# Designing an antibody against an archaeal heavy-metal-associated domain

The target is a heavy-metal-associated domain-containing protein from Archaea: MVDRTYTMHIGGMTCDGCSGRVSSVLLSTPGIIEAKISHNSNSGVIVAHESFSSREIIKIIQSTGYEANEK

The starting antibody Fv has these heavy and light chains: VH: QVQLVQSGGGVVQPRRSLRLSCAASGFTISDDGMHWVRQAPGKGLEWVAVIWGDIGLIYYADSVKGRFTVSRDNSKNTLYLQMNSLRAEDTSVYYCARNRYDPEIGFFGIRDMATWGQGTLVTVSS VL: QPVLTQPPSASGSPGQRVTISCSGSSSKFRYVLVNWYQQLPGTAPKLLIYSNNLRPSGVPDRFSGSKSGTSASLAISGLQSEDEAVYYCAAYVPSSSSSVVFGGGTKLTVL

The two are predicted to dock like this:
């Protein structure tokens, strides 16, 4: 099993509730292993199964209503 | 209308094999997550396995790894559970269940079990 | 392995409000979404609540869910005799070998 780590810029989060919601959606996605999301640093570190691309992770984050791009 | 119709249960001796079927209608199983969940007589629900259709991931409970195999036949819209090396503790009603795709939440949808089959009894008796 | 713990039984009278708790054994449960299933006697489980507090179409609004930290709760108001069932909480737990965890179930009796 090979995991990949993605570091993301995530814009528009203003509180713990915002980052918590992003974490919950990511962690509910099959193949996402870890998601540490910080509204204070506008960032997230995501560990995912090797079948994920950064594009797919960006789309998941964007579905929560926040800006996302790979750092 | 979404339906899951199960078949293939029965009484088998320990160490033998059995294959369960779960035929779907009203949706395409290759688009969704499909689960197997079992319930021993008088006991609670125990998750067994899932196959995620759009990303090709399959996960198993530790209690069945190496003995059970999930598969599907997209042309028949049917989910299968191949159960090998059966043990008495595998005696249960086996359910298949559909994990809904929700395009508003995104690519992978909601992590629930929205639709369940009727259940199939498997008895492993000595 | 992470565990969801429920009381084994609960009871209430018709018209009352009853709550069923679901406690997570691990900090992993803080951010996971909790679902609730109703299992009437002799039937397959039915999805009652998803994503902590959302109801599928056809589920009455007297069923509600909530989550705080690693604990979740199902509330049933206006209790009716047909609510007599076993209720399960569940969560998808991500890891290298991701799994779904069910609580042990709570048998609700309507007196």
């Amino acid at each position: 099993m090979v995991d990949r780590t993605y570091t993301m810029h995530i814009g528009g989060m203003t509180c713990d509730g915002c980052s918590g919601r992003v974490s919950s959606v990511l962690l509910s996605t099959p193949g996402i292993i870890e998601a540490k999301i910080s509204h204070n640093s506008n960032s997230g570190v995501i560990v995912a199964h090797e079948s994920f691309s950064s594009r797919e992770i960006i789309k998941i984050i964007q579905s929560t209503g926040y800006e996302a791009n790979e750092k | 209308q979404v339906q899951l119709v199960q078949s293939g249960g029965g009484v088998v001796q320990p160490r033998r094999s059995l294959r369960l079927s779960c035929a779907a209608s009203g949706f395409t199983i290759s688009d969704d997550g499909m689960h197997w969940v079992r319930q021993a007589p008088g006991k609670g629900l125990e998750w067994v396995a899932v196959i995620w259709g759009d990303i090709g991931l399959i996960y198993y409970a530790d209690s069945v790894k190496g003995r059970f195999t999930v598969s599907r036949d997209n042309s028949k819209n049917t989910l299968y559970l191949q159960m090998n090396s059966l043990r008495a503790e595998d005696t249960s009603v086996y359910y298949c269940a559909r994990n809904r795709y929700d395009p508003e939440i995104g690519f992978f949808g909601i992590r629930d079990m929205a639709t369940w089959g009727q259940g199939t009894l498997v008895t492993v008796s000595s | 392995q992470p565990v969801l713990t429920q009381p084994p039984s609960a009871s209430g009278s018709p018209g009352q409000r009853v709550t069923i708790s679901c406690s997570g054994s691990s900090s992993k449960f803080r951010y996971v979404l909790v679902n609730w299933y109703q299992q009437l006697p002799g039937t397959a489980p039915k999805l009652l609540i998803y994503s902590n507090n959302l109801r599928p179409s056809g589920v009455p609004d007297r069923f509600s869910g909530s989550k705080s930290g690693t604990s979740a709760s199902l509330a049933i108001s206006g209790l009716q005799s047909e609510d007599e069932a076993v209720y399960y909480c569940a969560a998808y737990v991500p890891s290298s070998s991701s799994s779904v965890v069910f609580g042990g179930g709570t048998k609700l009796t309507v007196l």

The target site spans a helix from Gly20 to Ser28, the loop through Pro30, strands bearing Asp3, Ile33 and His49, and a second helix carrying Glu56, Ile60 and Ser63. Numbering is sequential along each chain rather than by antibody convention. All structures and binding effects here are computed estimates that only experiments could confirm. Each step modifies the baseline, the best design so far.

## CDR-L1, CDR-L3 and their neighbours

Step 1 combines heavy R111Q (CDR-H3) with light L33F + S96R (CDR-L1 and CDR-L3). The starting antibody has no reliable pose, so its contacts are unknown. The trio is predicted to boost binding greatly and becomes the baseline. Heavy Gln111 hydrogen-bonds to the backbone of target Ser28, light Phe33 rests on target Ser24 and Ser28, and light Arg96 forms a salt bridge with target Asp3 while lying against Ile33. Each interaction is chemically sensible, but their contributions cannot be separated.

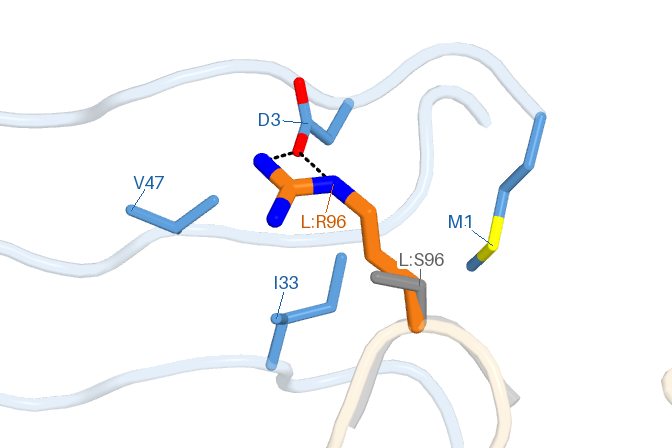
Light S96R near target Met1, Asp3 and Ile33, with the old side chain gray, the new one orange and target residues blue. Only one of the repeated predictions is pictured each time, with dashes for its possible hydrogen bonds; the text follows the consensus of the predictions, so the two can differ.

Step 2, light Y31D, replaces a CDR-L1 tyrosine that lies against target Gly20 and Ser23 and makes a backbone hydrogen bond to Ser24. The variant ranks higher and is kept. Asp31 retains that bond and adds one to target Ser23, suggesting that a short hydrogen-bond acceptor suits this polar surface. Light Pro94 also reaches target Ile33, although heavy Phe108 and Gly109 lose their contacts.

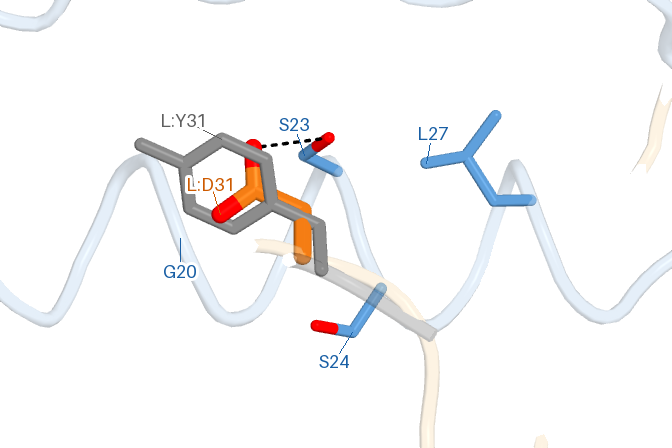
Light Y31D beside target Gly20, Ser23 and Ser24.

In step 3, light F33Y + Y92S, the original Phe33 covers target Ser24, Val25 and Ser28, while Tyr92 in CDR-L3 also touches Ser28. The pair ranks far worse, and no dependable pose emerges. An added hydroxyl may crowd the helix, or losing the ring at 92 may leave a gap.

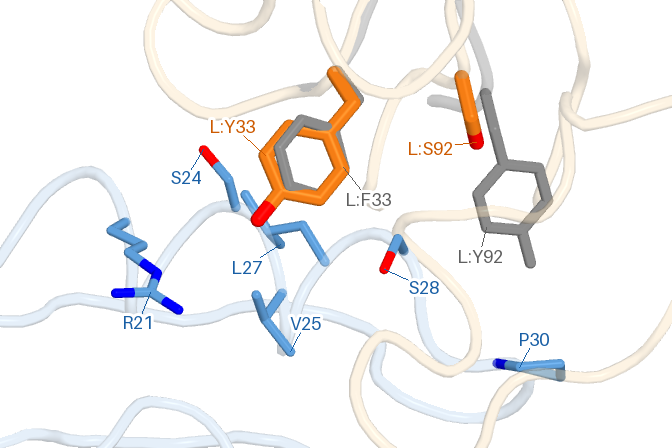
Light F33Y + Y92S laid onto the earlier pose, near target Ser24, Val25 and Ser28.

Step 4 is light P94F, at a CDR-L3 proline nestled against target Leu27 and Ile33. This is predicted to diminish binding sharply, leaving the placement uncertain. Both residues are nonpolar, so the likely problem is phenylalanine's bulk or the loss of proline's backbone constraint.

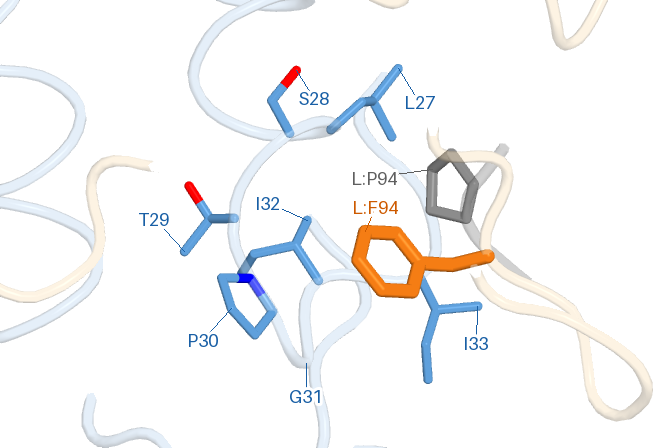
Light P94F near target Leu27 and Ile33.

## CDR-H2, CDR-H3 and the surrounding contacts

Step 5 joins heavy I55L + G106Y to light F33I. Heavy Ile55 in CDR-H2 touches target Pro30, Gly106 in CDR-H3 has no stable partner, and light Phe33 lies along the first helix. The combination ranks much lower. Heavy Leu55 only grazes target Pro30 and Ser51, Tyr106 finds no partner, and light Ile33 reaches only target Ser28. Reduced helix coverage is one plausible cause.

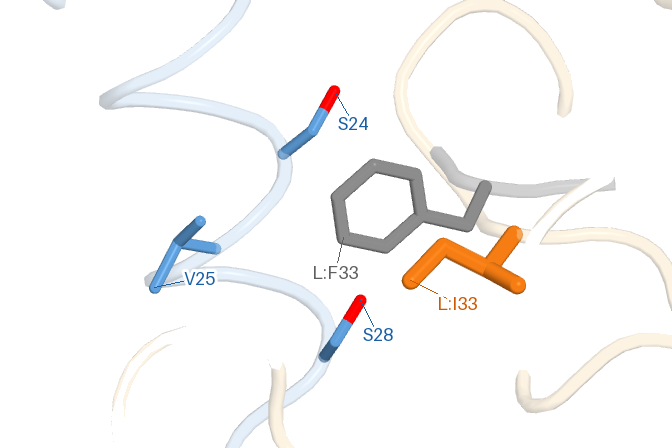
Light F33I beside target Ser24, Val25 and Ser28.

Step 6, heavy Y101L, removes a CDR-H3 ring that contacts target Thr29. The rank barely changes and the baseline stays. Leu101 makes no lasting contact, and the pose shifts: heavy Trp52, Ile55 and Leu57 find new partners, while Ile55 leaves target Pro30 and light Asp31 leaves target Ser23. Gains and losses may cancel.

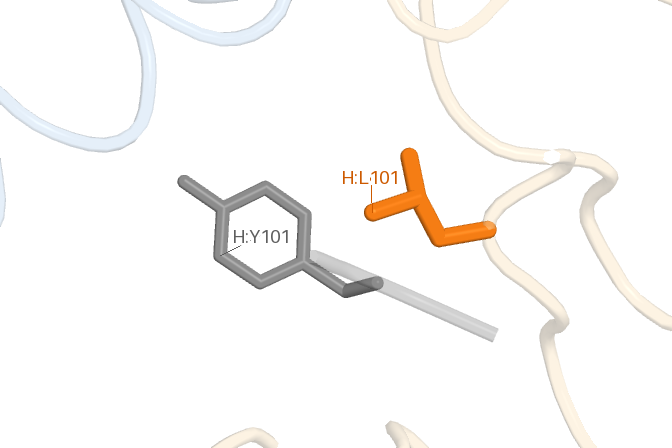
Heavy Y101L with the old binder laid onto the new pose and no target residue close enough to draw.

Step 7 makes heavy L57F with light D31L + R96W. Heavy Leu57 in CDR-H2 touches target His49, light Asp31 bonds to target Ser23, and light Arg96 pairs with target Asp3. The set is predicted to be very harmful and yields no credible pose. Leucine and tryptophan cannot reproduce those two polar interactions, a likely cost, though no substitution is isolated.

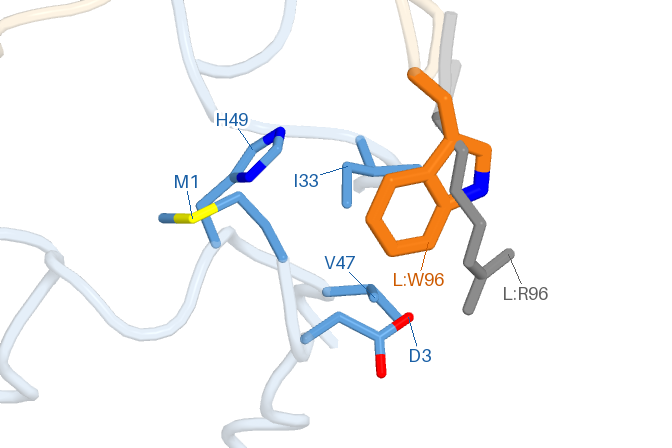
Light R96W near target Asp3, Ile33 and His49.

Step 8 is heavy W52Y + G109V. Trp52 in CDR-H2 sits on target Pro30, and Gly109 in CDR-H3 has no steady contact. Predicted to be helpful, the pair becomes the new baseline. Tyr52 stays on the proline and Val109 just brushes target Ser28, while heavy Phe107 now meets target Glu56 and Ile60. Either substitution might help position CDR-H3 against the second helix.

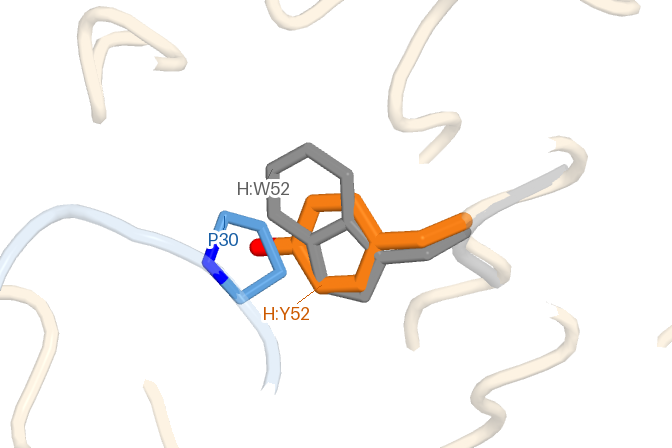
Heavy W52Y beside target Pro30.

## Positions around the rim

Step 9 introduces heavy Y101P, where the tyrosine no longer touches the target consistently. It is predicted to be harmless but no improvement, so it is dropped. Pro101 makes no contact either, and the loop apparently tolerates its rigidity.

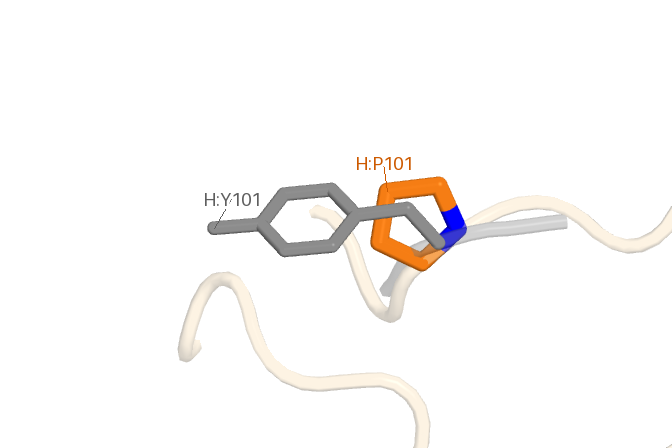
Heavy Y101P, with no target residue close enough to draw.

Step 10, light S99T, alters a CDR-L3 serine with no regular target partner. The design ranks about level and is not adopted. Thr99 also lacks a partner, and light Pro94 loses target Ile33 at no evident cost.

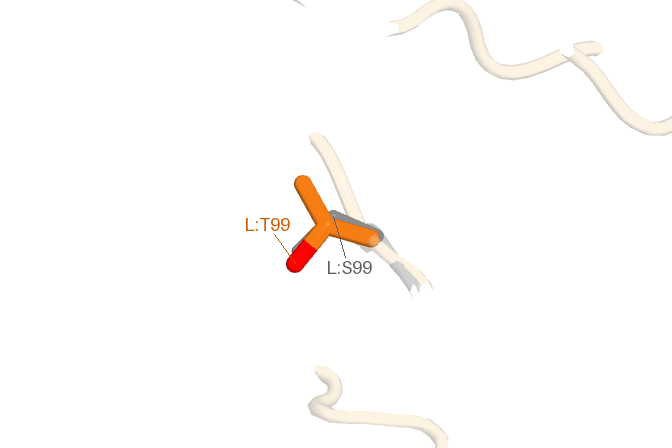
Light S99T, with no target residue within drawing range.

In step 11, heavy I29F + Y101P, neither Ile29 in CDR-H1 nor Tyr101 engages the target. Predicted binding is essentially unchanged, and the baseline holds. Neither replacement engages it either, which probably explains the indifference.

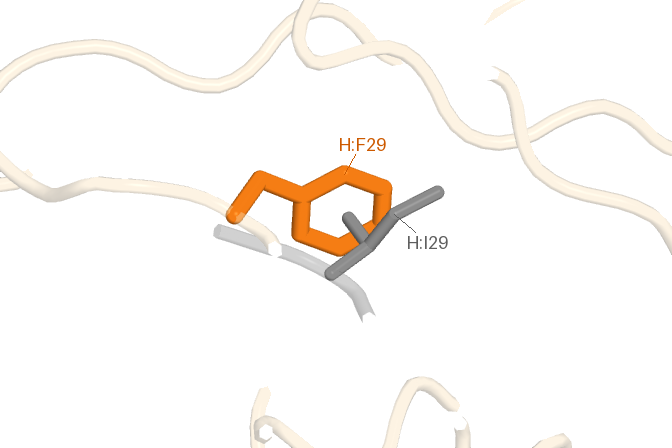
Heavy I29F, with no target residue near enough to show.

## CDR-H3 and the two target helices

Step 12 combines heavy I105Q + Q111H with light Y92F. Heavy Ile105 rests on target Ser63, while heavy Gln111 and light Tyr92 both meet target Ser28. The result ranks far lower. Heavy His111 preserves the backbone hydrogen bond and adds target Pro30, but heavy Gln105 merely skims target Ser63, light Phe92 only grazes target Leu27, and light Pro94 loses target Ile33. Looser packing at several points may be responsible.

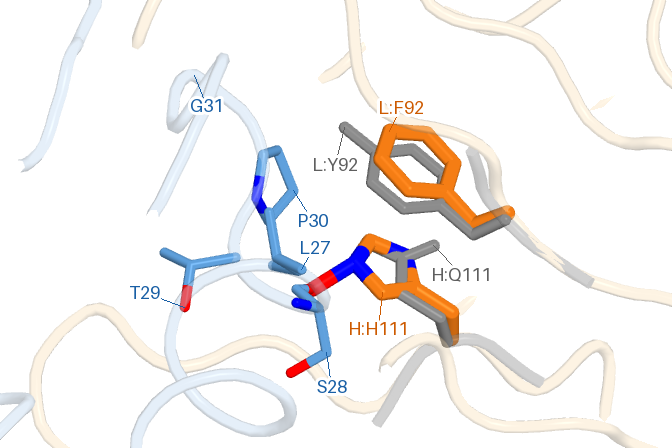
Heavy Q111H and light Y92F around target Leu27, Ser28 and Pro30.

Step 13, heavy N99G + Y101P, changes two CDR-H3 residues without stable target contacts. Predicted binding diminishes greatly. Neither new residue reaches the target, but heavy Phe107 leaves target Ile60 and light Asp31 loses its bond to target Ser23, despite added contacts from light Tyr92 and Arg96. Because Y101P alone is neutral, suspicion falls on N99G, by itself or with the proline. Asn99 may support the loop's shape.

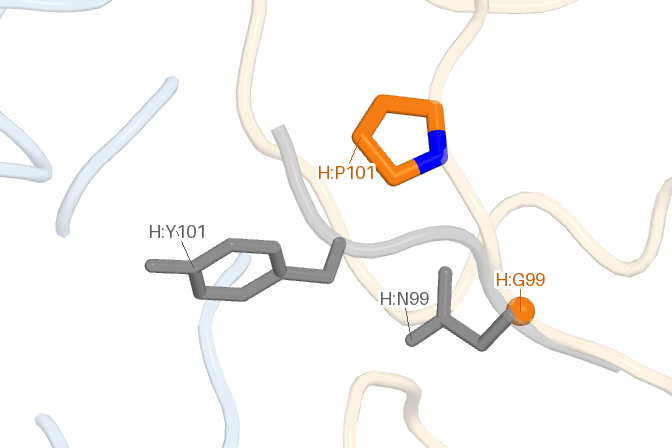
Heavy N99G + Y101P with the old binder laid onto the new pose and no target residue close enough to draw.

Step 14, heavy F107L, replaces the ring lying across target Glu56 and Ile60. It ranks neither better nor worse and is set aside. Leu107 keeps only Ile60, suggesting that this hydrophobic contact can be made without a ring.

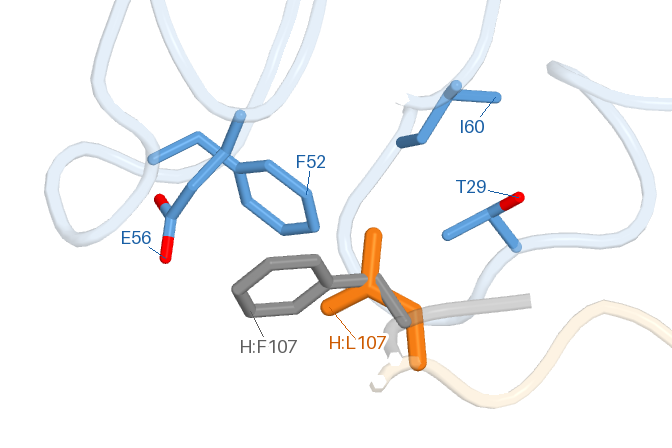
Heavy F107L near target Glu56 and Ile60.

## CDR-H2, CDR-H1 and CDR-L2

Step 15 makes heavy Y52I at the tyrosine on target Pro30. The substitution is predicted to be strongly harmful. Ile52 still touches the proline, but heavy Leu57 loses it and heavy Phe107 leaves the second helix, while heavy Ile55, Leu57 and Tyr59 pick up other contacts. Aromatic faces stack well on proline, and a branched side chain may seat the antibody differently.

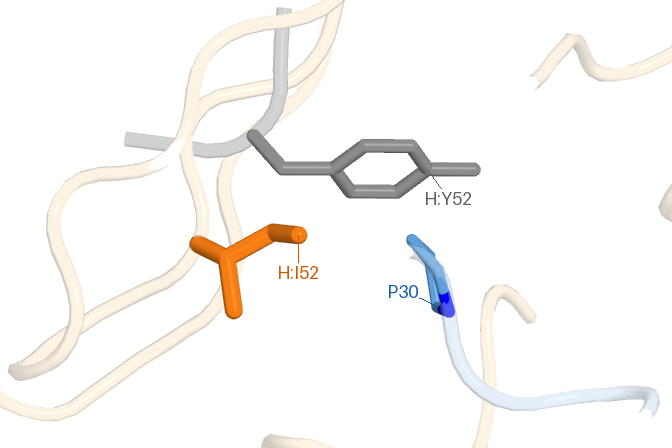
Heavy Y52I beside target Pro30.

Step 16 pairs heavy I29F with light L54K in CDR-L2, both positions without steady target contacts. The rank is about the same, and the baseline remains. Neither new side chain finds a partner, and a backbone hydrogen bond from heavy Val109 to target Ser28 brings no evident gain.

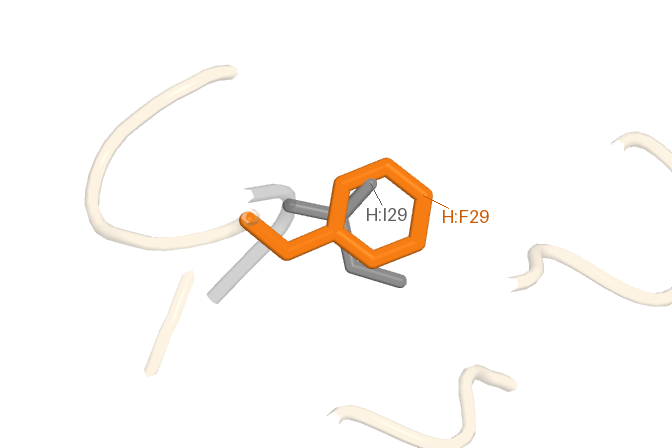
Heavy I29F, with no target residue close enough to draw.

## What this target wants

The best design comes from step 8 and ranks far higher than the start, with a confidently predicted interface. It carries heavy W52Y + G109V + R111Q and light Y31D + L33F + S96R: VH: QVQLVQSGGGVVQPRRSLRLSCAASGFTISDDGMHWVRQAPGKGLEWVAVIYGDIGLIYYADSVKGRFTVSRDNSKNTLYLQMNSLRAEDTSVYYCARNRYDPEIGFFVIQDMATWGQGTLVTVSS VL: QPVLTQPPSASGSPGQRVTISCSGSSSKFRDVFVNWYQQLPGTAPKLLIYSNNLRPSGVPDRFSGSKSGTSASLAISGLQSEDEAVYYCAAYVPSRSSSVVFGGGTKLTVL

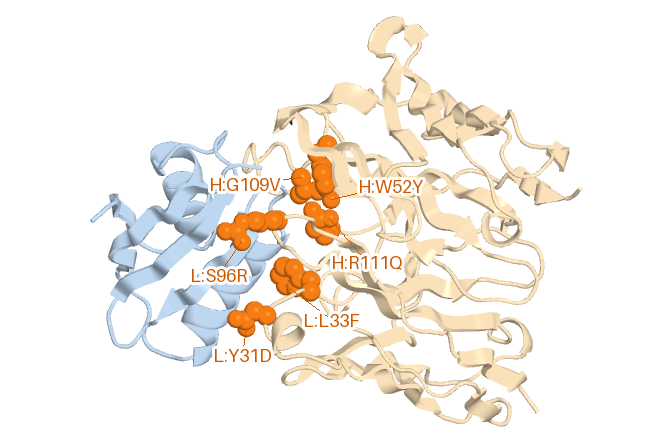
The final complex, with the target pale blue, the binder pale orange and side chains that differ from the start as orange spheres.

The predictions favor an aromatic residue at heavy 52 over target Pro30, a short acceptor at light 31 for target Ser23, and compact proline at light 94 against target Leu27 and Ile33. Phenylalanine or leucine serves at heavy 107, facing target Ile60.

Changes made only in groups give less certain support to a positive side chain at light 96 for target Asp3, glutamine at heavy 111 for the target Ser28 backbone, and light Phe33 and Tyr92 along the first helix. The same holds for nonpolar heavy Leu57 at target Pro30 and His49, and heavy Ile105 at target Ser63.

The predictions argue against phenylalanine at light 94, isoleucine at heavy 52 and, more tentatively, glycine at heavy 99 or greasy replacements for the polar contacts. Heavy 29 and 101 and light 54 and 99 tolerate the substitutions tried but show no predicted benefit.